# Substitutions in a minibinder against methylated-DNA–[protein]-cysteine S-methyltransferase

The target was methylated-DNA–[protein]-cysteine S-methyltransferase.

Target sequence: MSTNPDFFDRVYQVVEAIPHGRVTTYGHIARHLGLASSARTVGWALGSAGASHLPCHRVVNRFGALTGRMKFRTPFAMEESLRSEGVTFLDDGTVDLSLHLWDPGEPDG

Starting binder sequence: PQHLRAVNFMLAILARGGPEGFRRGLEHNIETLRQMIRWFQRWLRENPDDERAARGRAMLEHWQRMLEELKKQQ

All structures and binding effects described here were computed, not measured.

## Trial 1. N29S

Relative to the starting design, the binder substitution N29S strengthened the predicted association with the target. On helix 2, N29 had grazed target N61 and F63, whereas the smaller serine grazed only F63. Elsewhere, binder R55 switched its salt bridge from target E80 to E79. These changes did not clearly explain the gain. N29S was carried forward.

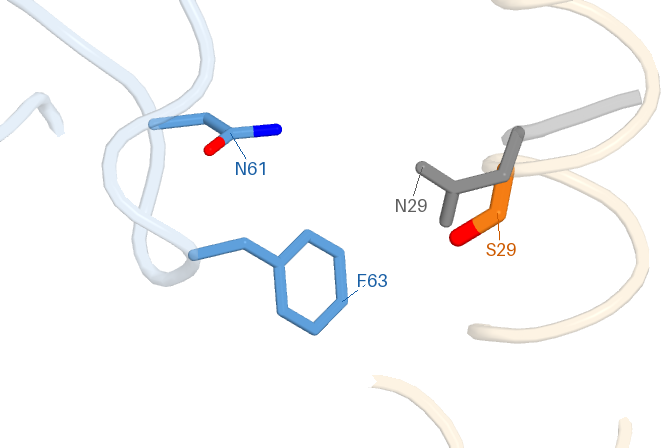
N29S near target N61 and F63, with the old side chain in gray, the new one in orange and target residues in blue. Dashes in these pictures mark polar contacts in a single prediction; the discussion ignores those that don't recur across predictions.

## Trial 2. G56V

The G56V variant's predicted grip on the target was far looser than that of the running best. G56, on helix 3, had made marginal contact with target F76, and the valine variant could not be placed reliably. A branched side chain may have been hard to accommodate there. The substitution was dropped.

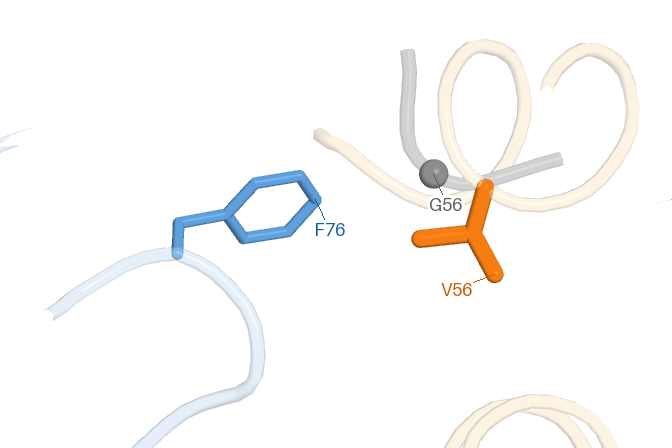
G56V shown with target F76.

## Trial 3. Q2S

For the Q2S variant, the computed strength of binding stayed about the same. Q2, at the start of helix 1, had rested against target D91, while serine made no lasting contact. The glutamine therefore appeared to contribute little, and the running best was unchanged.

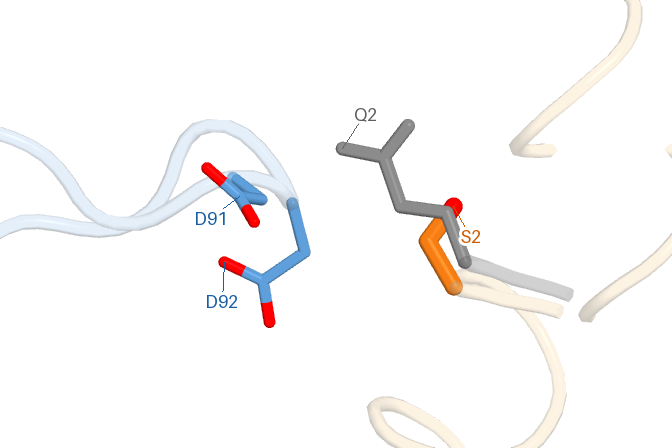
Q2S shown with target D91 and D92.

## Trial 4. R55F

Relative to the running best, R55F greatly weakened the predicted association. R55, on helix 3, had lain against target F76 and formed a salt bridge with E79, despite the nearby positive charge of target R83. The variant had no dependable bound model, so loss of the charge pairing was only a possible cause. Arginine was retained.

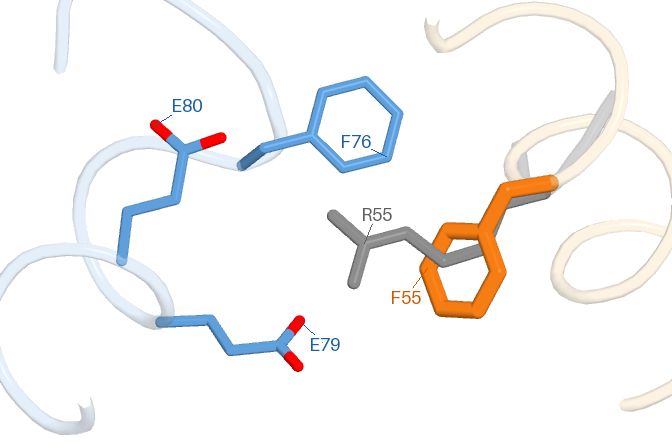
R55F laid onto the earlier design's pose, with target F76, E79 and E80.

## Trial 5. F9R

The F9R variant's modelled grip was far tighter than before. F9, on helix 1, had only brushed target F63 in the running best. Arginine formed hydrogen bonds to the target's F63 backbone and to T94, plus a salt bridge with D92. Its long side chain and positively charged, hydrogen-donating tip probably suited this polar, acidic patch much better than a nonpolar ring. F9R joined N29S in the running best.

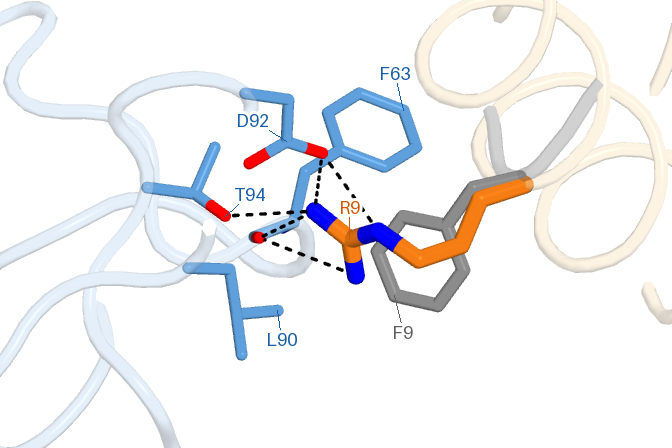
F9R shown with target F63, L90, D92 and T94.

## Trial 6. G56V

For the G56V variant, now built on N29S/F9R, the predicted strength of binding fell. Valine pressed against target F76, which glycine had scarcely reached. However, binder F40 exchanged its contact with F76 for one with target R69, and binder W39 lost R69. The added bulk seemed to disturb neighbouring packing, and glycine was kept.

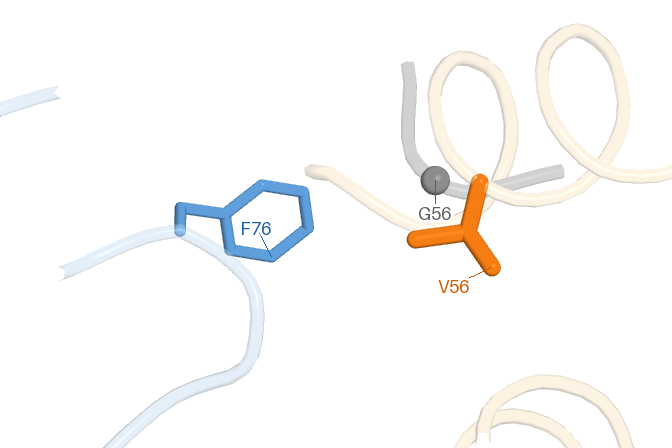
G56V beside target F76.

## Trial 7. L14F

Relative to the running best, L14F weakened the computed association. Both side chains at this helix 1 position lay against target F63, and binder I13 gained contact with target R62 in the variant. The contacts thus left the loss unexplained. Leucine was retained.

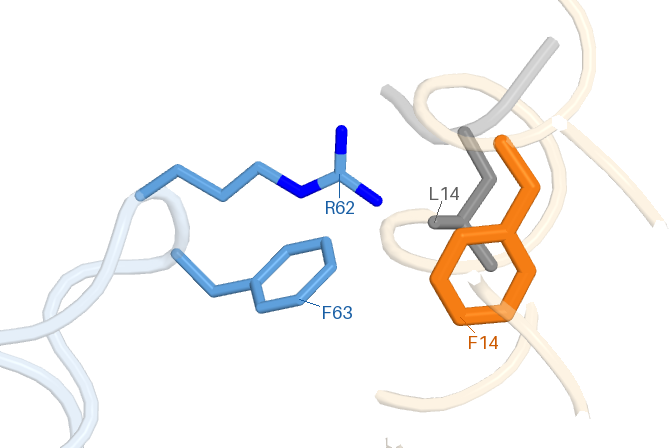
L14F shown with target R62 and F63.

## Trial 8. W39L

The W39L variant's predicted grip was about as tight as before. W39, on helix 2, had covered target R69, M70, T74 and P75. Leucine kept all but T74, while binder M36 lost contact with target M70. A smaller hydrophobic side chain apparently sufficed here, but the substitution was not adopted.

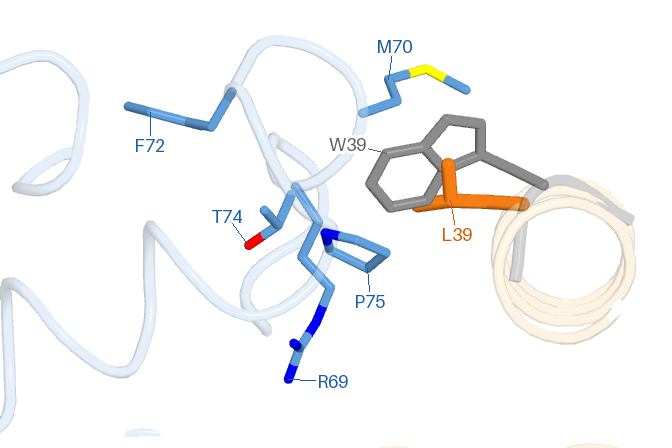
W39L shown with target R69, M70, F72, T74 and P75.

## Trial 9. G25E

For the G25E variant, the expected strength of binding decreased. G25, on helix 2, had only skimmed target R62. Glutamate did the same and formed no salt bridge, despite its complementary charge. The contacts offered no clear reason for the decline, and glycine stayed.

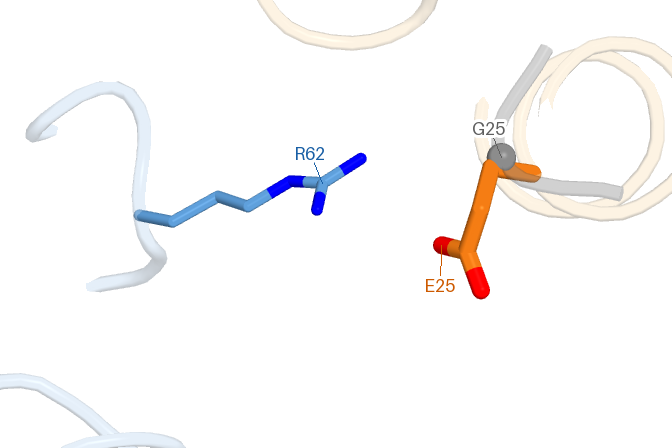
G25E shown with target R62.

## Trial 10. R52W

Relative to the running best, R52W weakened the modelled association. R52, in a binder loop, had leaned on target F76 and formed a salt bridge with E80. Tryptophan touched both but could not pair with the charge, which probably contributed to the loss. Binder W39 also lost target R69, and binder W43 lost F76. The substitution was dropped.

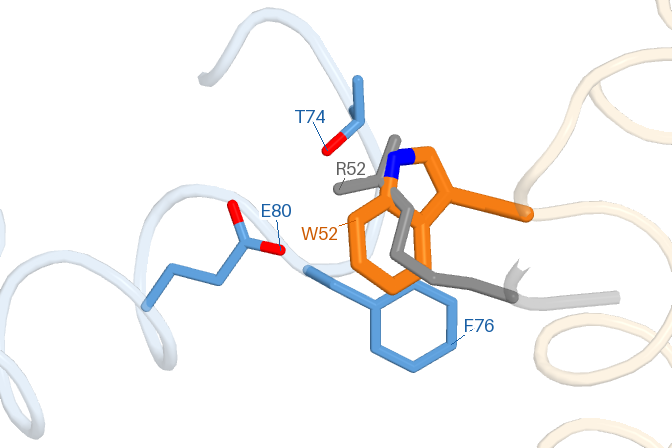
R52W shown with target T74, F76 and E80.

## Trial 11. W43V

The W43V variant's computed grip was far looser than before. W43, on helix 2, had spanned target P75 and F76, whereas valine reached only P75. Binder M36 also lost contact with target M70. Hydrophobic character alone seemed insufficient without the reach of the broad indole ring. Tryptophan was kept.

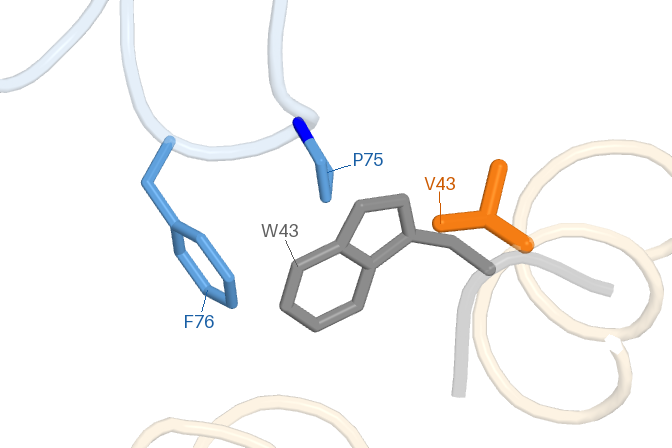
W43V shown with target P75 and F76.

## Trial 12. F40K

For the F40K variant, the predicted strength of binding dropped sharply. F40, on helix 2, had sat against target P75 and F76, and no reliable bound arrangement emerged with lysine. Placing a charge against this nonpolar patch, near the positive target R69, was plausibly costly. The running best was unchanged.

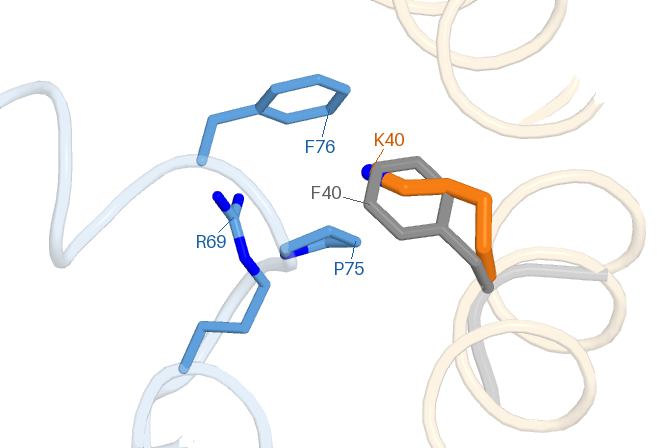
F40K laid onto the earlier design's pose, with target R69, P75 and F76.

## Trial 13. W43D

Relative to the running best, W43D greatly weakened the predicted association. Like valine, aspartate kept target P75 but lost F76, and a new contact between binder F40 and target R69 did not compensate. The shared result for two chemically different short side chains pointed to lost coverage of F76 as a likely cause. W43 remained.

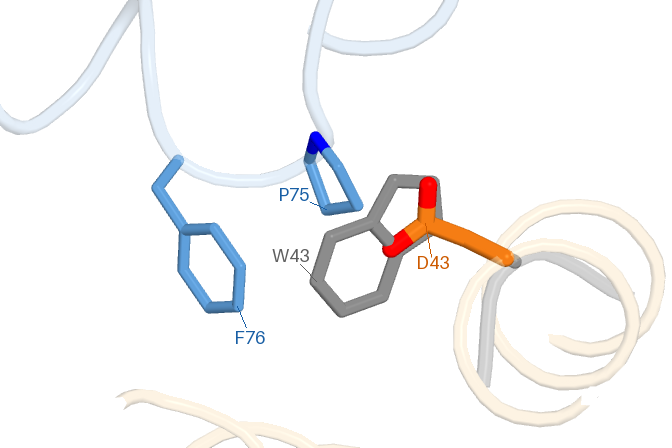
W43D shown with target P75 and F76.

## Trial 14. R52E

The R52E variant's modelled grip was looser than before. Glutamate preserved the loop's contact with target F76 but replaced the salt bridge to E80 with a close pair of negative charges. As with R52W, binder W39 and W43 lost target R69 and F76, respectively. Both results suggested that pairing with E80 helped seat this region, and arginine was kept.

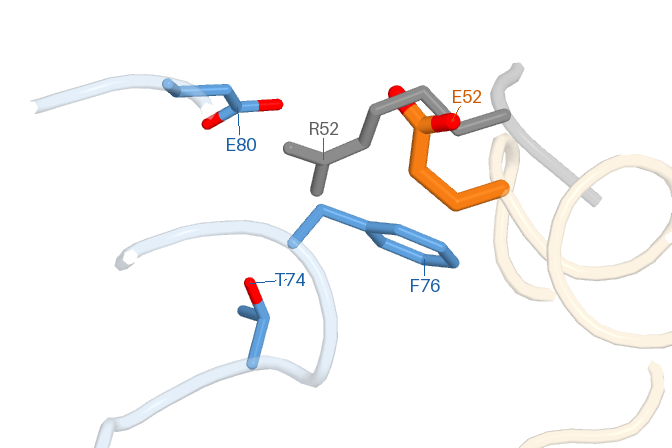
R52E shown with target T74, F76 and E80.

## Trial 15. R5Y

For the R5Y variant, the computed strength of binding held roughly steady. R5, on helix 1, had formed a salt bridge with target D91, while tyrosine lay against target D92 instead. Either the bridge contributed little or the new packing offset its loss. The substitution was not carried forward.

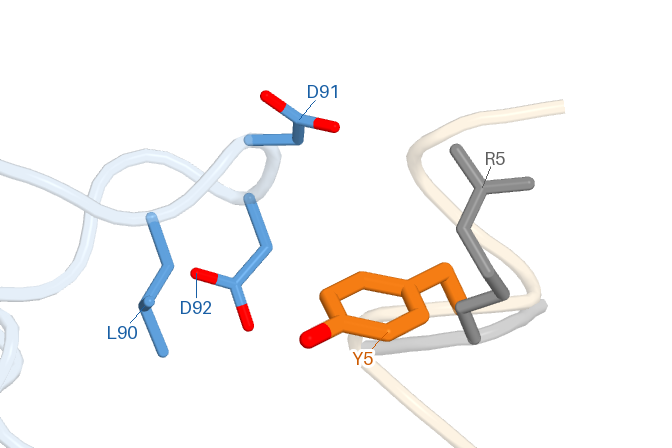
R5Y shown with target L90, D91 and D92.

## Trial 16. R55L

Relative to the running best, R55L weakened the expected association. Leucine maintained the helix 3 contact with target F76 but gave up arginine's salt bridge, which in this design was to target E80. Together with R55F, this suggested that the position needed positive charge as well as packing. Arginine was retained.

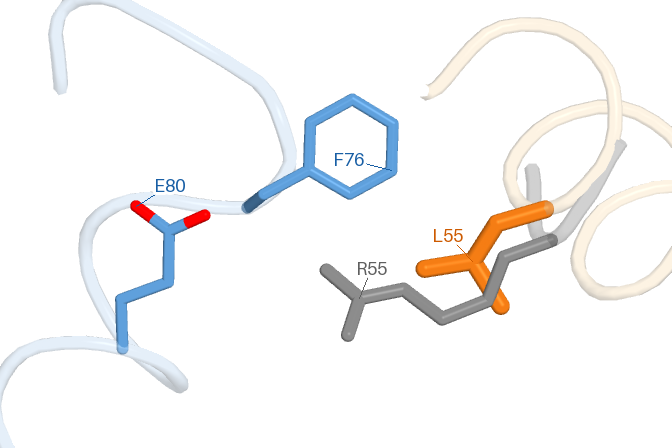
R55L shown with target F76 and E80.

## Trial 17. F40L

The F40L variant's predicted grip was tighter than before. Phenylalanine had contacted target P75 and F76. Leucine touched only P75, while binder M36, a turn away on helix 2, gained contact with target R69. A smaller side chain that stayed nonpolar, unlike lysine, may have let the helix settle more favorably. F40L was added to the running best.

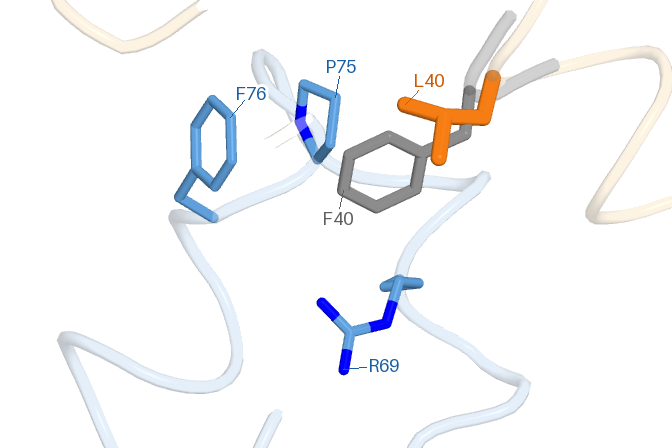
F40L shown with target R69, P75 and F76.

## Trial 18. G25K

For the G25K variant, the modelled strength of binding declined. Lysine lay against target R62, which glycine had hardly touched, and brought two positive charges together. Repulsion may have contributed, but glutamate had also been unfavorable, suggesting that a long side chain of either charge fitted poorly. Glycine was kept.

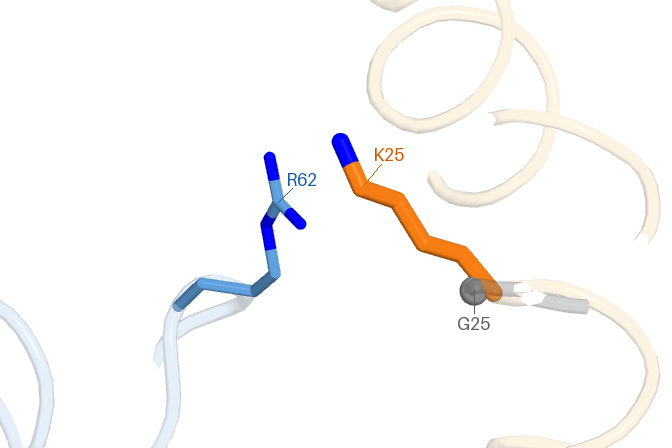
G25K shown with target R62.

## Trial 19. M36Y

Relative to the running best, M36Y greatly weakened the predicted association. M36, on helix 2, had fitted against target T67, R69 and M70. Tyrosine kept T67 and M70 and added a hydrogen bond to the T67 backbone, but it lost R69, and binder T32 lost T67. The rigid ring probably followed this surface less well than flexible methionine. The substitution was dropped.

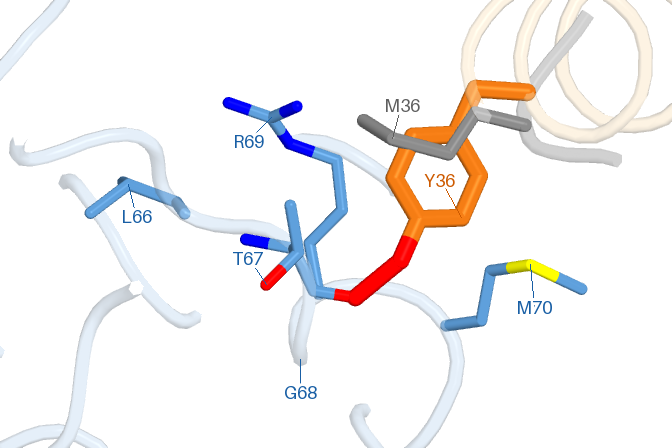
M36Y shown with target L66, T67, G68, R69 and M70.

## The best design

The best design carried F9R/N29S/F40L. It was predicted to bind far more strongly than the starting design, and its interface was modelled with confidence.

Final binder sequence: PQHLRAVNRMLAILARGGPEGFRRGLEHSIETLRQMIRWLQRWLRENPDDERAARGRAMLEHWQRMLEELKKQQ

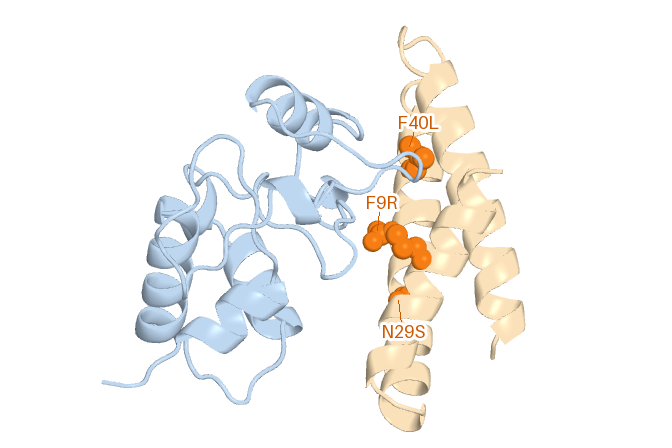
The final complex, with the target in pale blue, the binder in pale orange and side chains that differ from the start as orange spheres.

## What the target favored

The predictions favored a hydrophobic centre flanked by arginines. On one side, binder R9 gave the largest gain, engaging target D92, T94 and the F63 backbone, while binder M10, I13 and L14 lay against F63. On the other, binder R52 and R55 rested on target F76 near the acidic E79 and E80. Arginine outperformed every replacement tried at both positions, although only R55 retained salt bridges in the final model.

In the centre, the predictions favored flexible methionine at binder position 36 against target T67, R69 and M70, a modest nonpolar side chain at 40 against P75, and a broad aromatic one at 43 across P75 and F76. Binder position 39 accepted tryptophan or leucine, and positions 2 and 5 tolerated the substitutions tried.

In the binder, the predictions argued against shortening W43, placing lysine at 40, removing the positive charge at 52 or 55, introducing aromatic rings at 14 or 36, and enlarging the glycines at 25 or 56.